Substitutions in a nanobody against a Pseudomonas LysR family regulator

The surface this nanobody covered in the models combined an acidic stretch near the target's N-terminus with a helix carrying exposed hydrophobic side chains, plus the loop and strand beyond it. The target is a LysR family transcriptional regulator from Pseudomonas, possibly just one domain of it. All structures and effects on binding here were predicted by computer, not measured in a laboratory.

Target: MKLDEELFTEIDLNALFILLVVYRERGVTRAAQRLNIKQPAVSNTLAKLRIHFQDPLFIRHARGLTPTPKANEIMQGLTPALMKIQEVLRP

Starting nanobody: QVQLVESGGGSVQAGGSLRLSCAASGQTSSIFNFGWFRQAPGKEREGVAALLIRRGSTYYADSVKGRFTVSLDNAKNTVYLQMNSLKPEDTALYYCAALVRNSRGSGSGGSTLYWGQGTQVTVSA

In silico complex, binder last:
């Protein structure tokens, strides 16, 4: 196995799931409500990911959040990976 | 646990320069990334610059690229933000952030984000 284990000590899988929910909801507040967690927890998770990916990930405008091209690229890989993890987690 | 203290803020005329410092103390060997963020009145906090220690790379928001430079002094555990050619729109409260690996043993992994208290930068026309 050639996993870069340090990536997983830097960013946990829960942070990536939160990113997916922000992406789908197009809003930090809506993501926090959907996940039943406090908005600062979502905001801090995004701050960690912005540093890690060296990208804003979302641009705020009047209609809410628009994903950056980098965020779209991340979701193309992340969505199927999380679907596979979901299959593993089923009893 | 990590503490971050920013300094170097102040007032300057447009076109001027400032150098911000962020001194880290505590369990600094577990820091693996630094970021600089800023928040202008009535706006959300936005990322300005980042330094990825392990990868040795830097990132800058488009609005500051070419004008701001982030650097690290390992001996002093201090990250800097050199701000040149300042504009009134750079006026904001500037925060240092550090990502620290959790020390709770194996398995759960992850990191904690620590923030400094902020240092004010005011750029007059």
């Amino acid at each position: 196995m050639k996993l870069d284990e340090e990536l997983f000590t830097e960013i946990d899988l829960n942070a990536l799931f939160i990113l997916l929910v922000v992406y789908r909801e197009r809003g930090v507040t809506r993501a926090a409500q959907r996940l039943n967690i406090k908005q600062p927890a979502v905001s801090n998770t995004l701050a960690k990911l912005r540093i890690h990916f060296q990208d804003p990930l979302f641009i705020r405008h009047a209609r809410g959040l628009t994903p950056t091209p980098k965020a779209n690229e991340i979701m193309q890989g992340l969505t199927p990976a999380l679907m596979k993890i979901q299959e593993v987690l089923r009893p | 646990q990590v503490q971050l203290v920013e300094s170097g803020g102040g007032s300057v005329q447009a076109g001027g320069s400032l150098r911000l410092s962020c001194a880290a103390s505590g369990q600094t060997s577990s820091i693996f990334n630094f970021g600089w963020f800023r928040q202008a009145p009535g706006k959300e906090r936005e990322g300005v610059a980042a330094l990825l220690i392990r990868r040795g790379s830097t990132y800058y928001a488009d609005s500051v690229k070419g004008r701001f430079t982030v650097s690290l002094d390992n001996a002093k555990n201090t990250v800097y933000l050199q701000m040149n050619s300042l504009k009134p729109e750079d006026t904001a409260l500037y925060y240092c952030a550090a990502l620290v690996r959790n020390s709770r043993g194996s398995g759960s992994g992850g990191s904690t984000l620590y923030w400094g208290q902020g240092t004010q930068v005011t750029v007059s026309a």

Numbering is sequential along each chain, without an antibody scheme. At the start, nanobody R54, R55 and R101 formed salt bridges with the target's acidic stretch (D4, E6, E10). Nanobody N33, F37, A50, L52 and L99 surrounded target I51, while S57 and Y59 met the target loop at Q54. A script chose the substitutions, and each step was built on, and compared with, the best design so far.

With F34R, predicted binding went down. Both side chains at this CDR1 position only grazed target I51, so the contacts don't explain the loss. Possibly the aromatic ring helped support the nanobody's own structure.

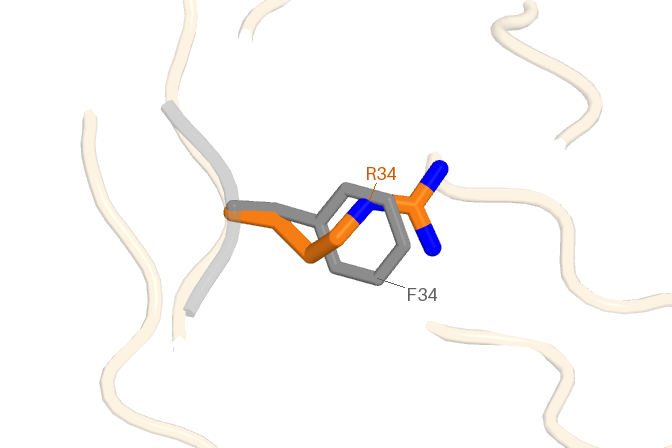
F34R, with no target residue close enough to draw; close-ups show old side chains in gray, new ones in orange and target residues in blue. Here and below, any dashes link polar atoms that lie close in one sampled model; the text follows the consensus of the predictions, so the two can differ.

The nanobody carrying L52F/R54N/Y59R fell far short of the starting design in predicted binding. In CDR2, L52 had rested against target I51 and Q54, R54 had paired with the acidic stretch, and Y59 had lain against target Q54 and D55. The variant could not be placed reliably, and the blame can't be divided among the three.

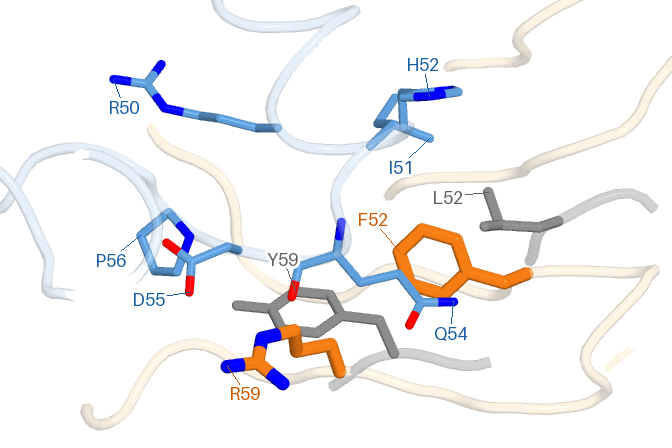
L52F and Y59R near target I51, Q54 and D55.

For R54G, the prediction was weaker binding. The arginine had made salt bridges to target D4, E6 and E10, whereas glycine held no lasting contact. A long, positive side chain suits such a cluster of carboxylates, and losing it probably accounted for the drop.

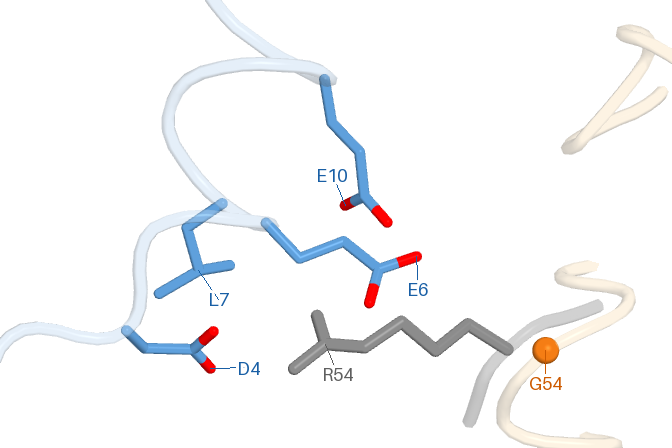
R54G beside target D4, E6, L7 and E10.

Swapping in Y59V left a much weaker predicted binder. The tyrosine had covered target Q54 and D55, and with valine the complex had no dependable arrangement. A short, branched side chain presumably could not replace the ring's broad surface.

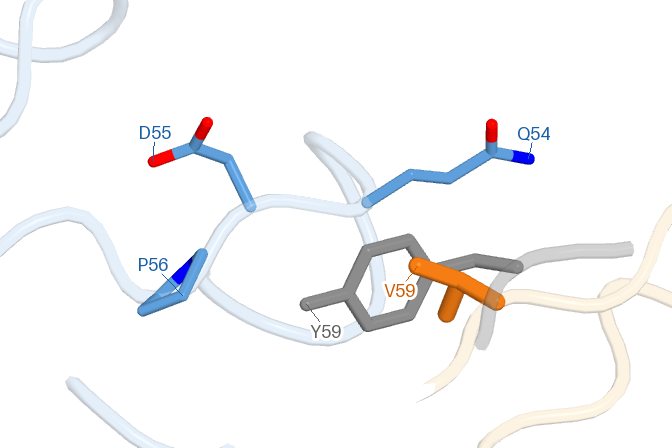
Y59V beside target Q54, D55 and P56.

Modelled binding dropped sharply with N33Q. The CDR1 asparagine had sat against target I51, and with glutamine the binding position became uncertain. The chemistry is nearly identical, which suggests there was little room for extra length.

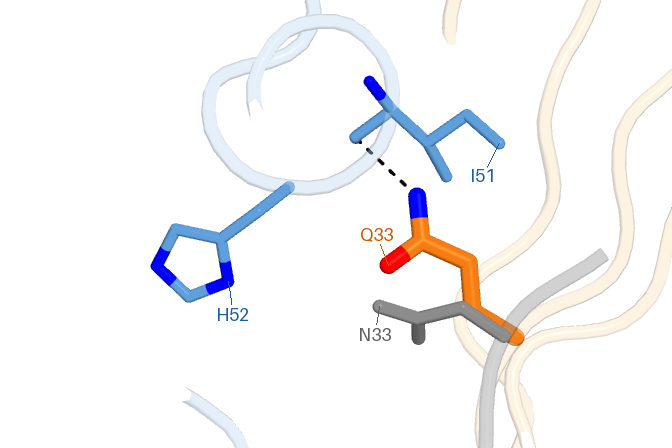
N33Q near target I51 and H52.

With R54Y/T112A, the nanobody underperformed the best design so far in the prediction. Tyrosine kept none of the arginine's salt bridges, while position 112 in CDR3 only brushed target K48 before and after. Given R54G, the lost charge was the likelier cause, though T112A was not tested alone.

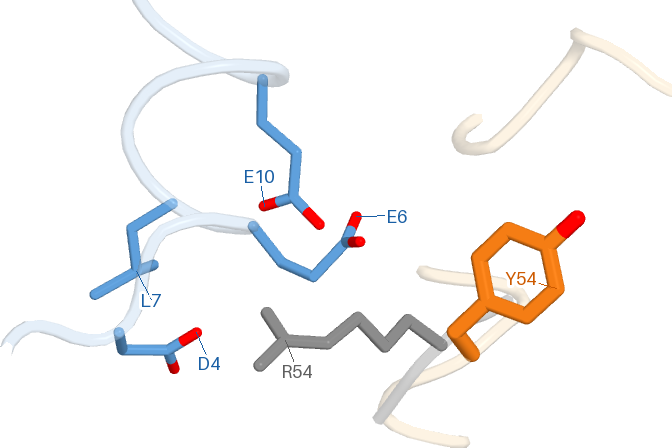
R54Y beside target D4, E6, L7 and E10.

The computed call for N33V was a large fall in binding. Valine might seem a natural partner for target I51, yet the model could not settle on a placement. Branching close to the backbone may have fitted this spot as poorly as glutamine's length.

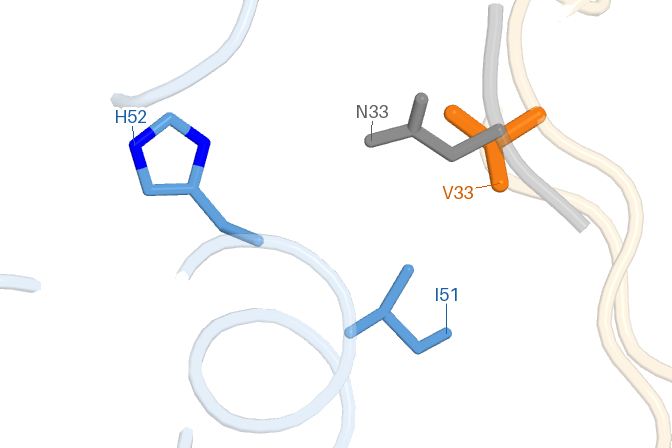
N33V near target I51 and H52.

Introducing G35T/R55E/R101K made for a weaker predicted binder, with no reliable placement. G35 had been at the fringe of target I51, R55 had paired with target E10, and R101 had engaged target E6, T9 and E10. A glutamate facing the acidic stretch could have been repelled, but nothing isolated that effect.

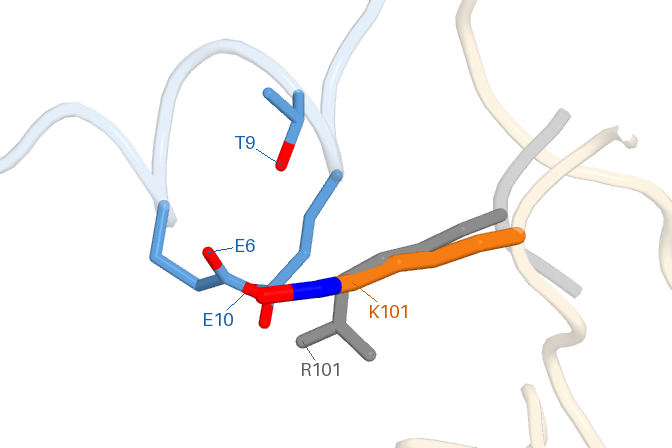
R101K beside target E6, T9 and E10.

Expected binding went down with S57L. The CDR2 serine had hydrogen-bonded to target Q54. Leucine has no hydroxyl and found no stable contact in exchange, so the missing bond was the likely cost.

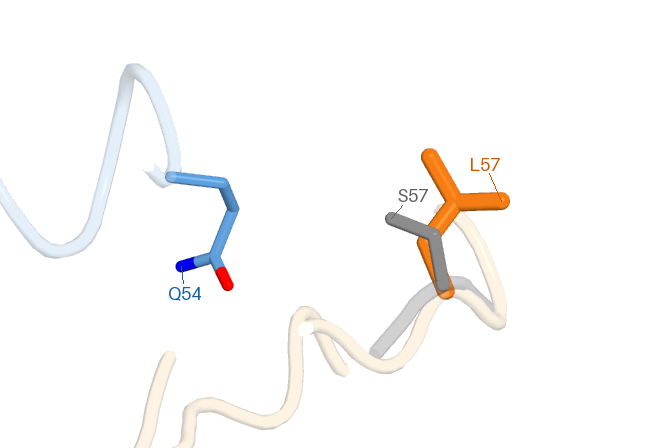
S57L next to target Q54.

The nanobody carrying L99V outperformed the starting design in predicted binding and became the best design so far. In CDR3, leucine had leaned on target K48 and I51. Valine kept only the K48 contact, but nanobody S111 gained a further hydrogen bond to K48. The smaller side chain may have let the loop settle more favorably around that lysine.

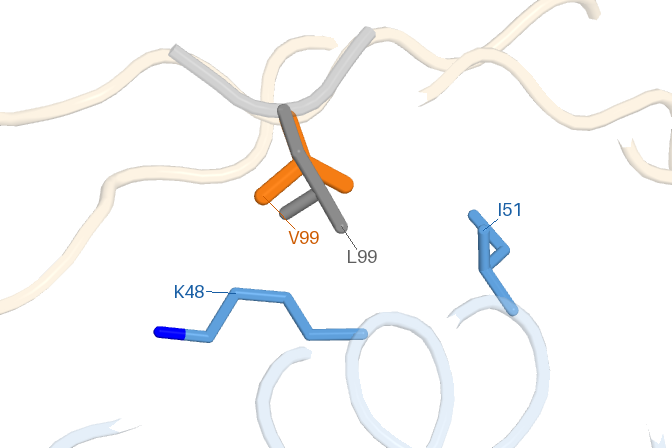
L99V beside target K48 and I51.

For A97L/S111W, predicted binding was far down. In CDR3, A97 had just reached target I51, and S111 had hydrogen-bonded to target K48 and the backbone of target E10. The variant gave no trustworthy complex. Both substitutions added bulk and one removed a bonding hydroxyl, so either could have been responsible.

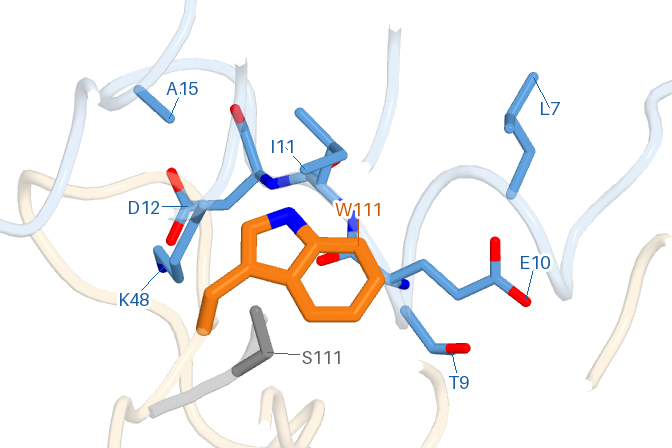
S111W laid onto the earlier design's pose, near target E10, D12 and K48.

Swapping in F34Y/G109L gave a stronger predicted binder, and both were carried forward. Tyrosine grazed target I51 just as phenylalanine had. In CDR3, leucine lightly touched target T9 and D12, where glycine had made no consistent contact. That extra surface may have helped, but the two substitutions were never separated.

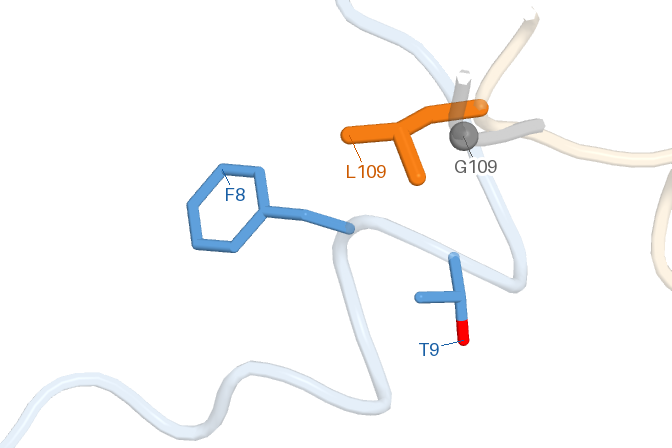
G109L near target F8 and T9.

With S57T/R101A, modelled binding stayed about level, and the pair was not kept. Threonine preserved the hydrogen bond to target Q54, though nanobody T58 lost its backbone bond to that residue. Alanine gave up the arginine's salt bridge to target E6 and its contacts with T9. Either R101 mattered less than its contacts suggested, or threonine compensated.

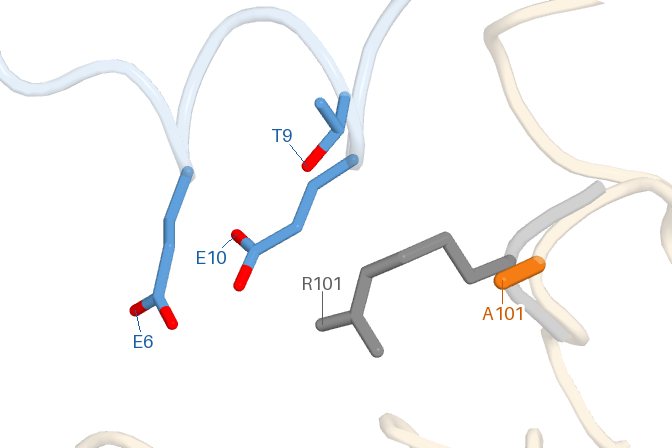
R101A beside target E6, T9 and E10.

The G110D variant trailed the best design so far by a wide predicted margin. This CDR3 glycine had skimmed target F8, T9 and D12, and aspartate put a negative charge close to D12. Nanobody L113 gained contact with target K48, but the hydrogen bonds from S111 to target E10 and from T58 to target Q54 disappeared. Repulsion, perhaps with lost glycine flexibility, probably disturbed the loop.

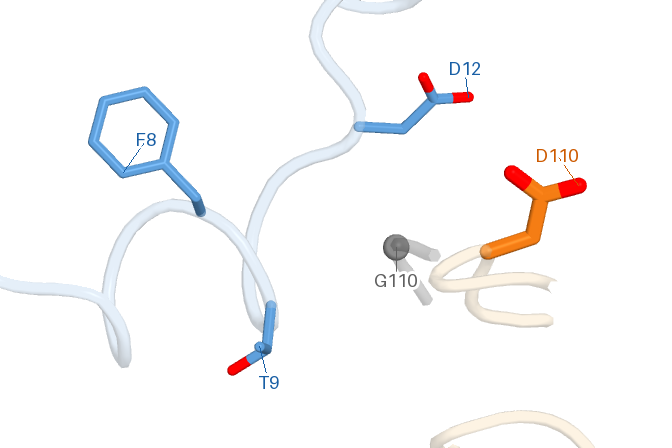
G110D near target F8, T9 and D12.

The prediction for N33A/S57T/R104P was essentially flat, so these were not adopted. Alanine loosened the contact with target I51, and proline dropped the CDR3 arginine's faint contacts with target E6 and T9. Threonine bonded to target Q54 through both side chain and backbone, while T58 lost its bond. Nanobody Y59, V99 and L109 gained contact with target P56, I51 and T9, respectively. Gains and losses may have cancelled.

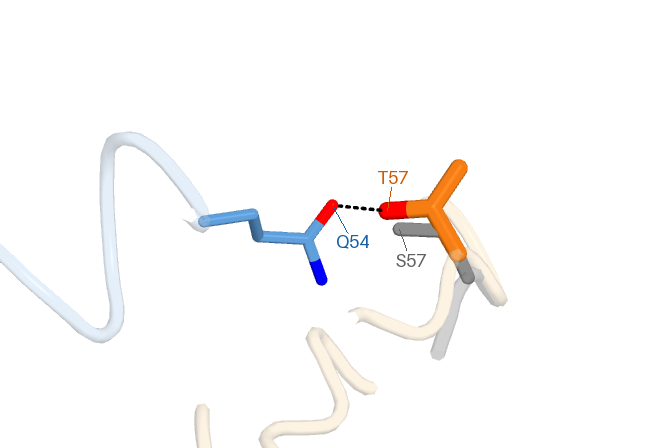
S57T next to target Q54.

Putting in L113E left a far weaker predicted binder. The CDR3 leucine had rested on target N44, and with glutamate no convincing placement emerged. Although target K48 was nearby, this position seemed to need nonpolar surface more than a potential salt bridge.

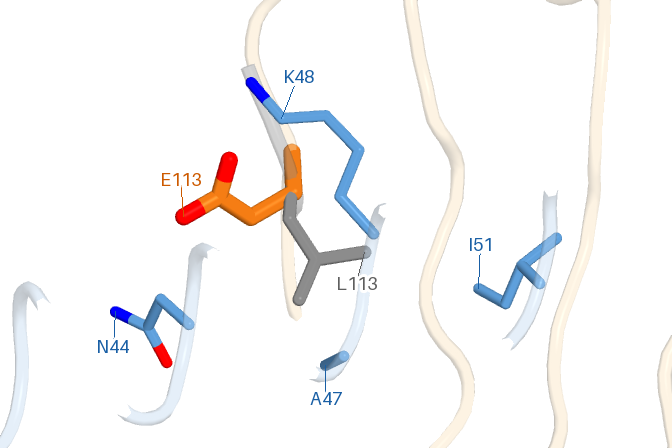
L113E near target N44, A47, K48 and I51.

With N33A/L52N/V100A, predicted binding went up, and all three were kept. A33 only grazed target I51, and N52 gave up I51 while staying in light touch with target Q54. Position 100 in CDR3 had no persistent target contact either way. Nanobody V99 now pressed against target I51 and L109 against T9, while T58 again lost its bond. Smaller or less greasy side chains may have let CDR3 settle closer, but similar gains had accompanied N33A in the earlier flat result, so the contacts don't fully explain the improvement.

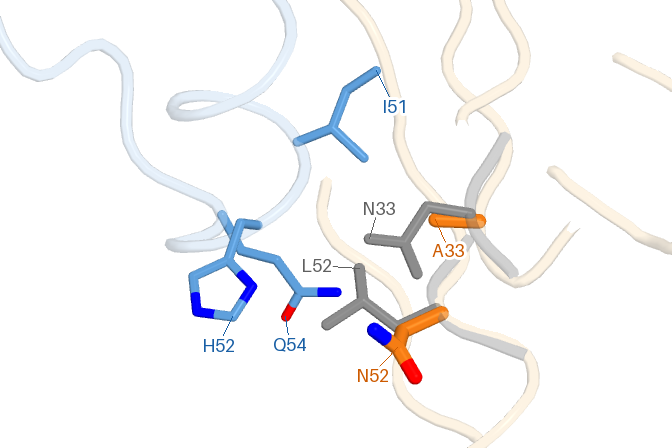
N33A and L52N near target I51, H52 and Q54.

That design was the best overall. It carried N33A/F34Y/L52N/L99V/V100A/G109L, had a confidently modelled interface, and was predicted to bind far better than the start.

Final nanobody: QVQLVESGGGSVQAGGSLRLSCAASGQTSSIFAYGWFRQAPGKEREGVAALNIRRGSTYYADSVKGRFTVSLDNAKNTVYLQMNSLKPEDTALYYCAAVARNSRGSGSLGSTLYWGQGTQVTVSA

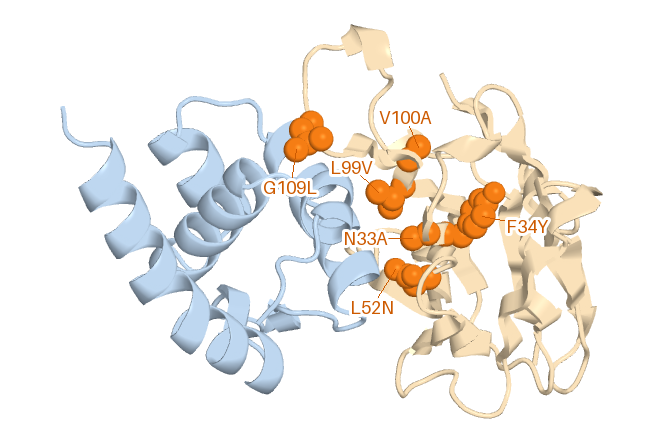
The final complex, with the target in pale blue, the nanobody in pale orange and side chains that differ from the start as orange spheres.

For this target, the predictions favored a nonpolar cover over its A47 and I51, supplied by nanobody F37, A50 and V99, with valine preferred to leucine at 99. Nanobody L113 and W115 met target N44, and framework E44 paired with target R60, although the framework contacts were never varied. The acidic stretch favored arginine at nanobody 54, while R101 looked more dispensable. The target's Q54 loop favored a small hydroxyl side chain at nanobody 57 and tyrosine at 59. In CDR3, S111 linked target E10 and K48, and L109 covered target T9, though neither was tested alone.

The things to avoid, by these predictions, were negative charge at nanobody 110 or 113, glutamine or valine at 33, arginine in place of the ring at 34, and loss of the charge at 54, the hydroxyl at 57 or the ring at 59. Added bulk at 97 and 111 was disfavored as a pair.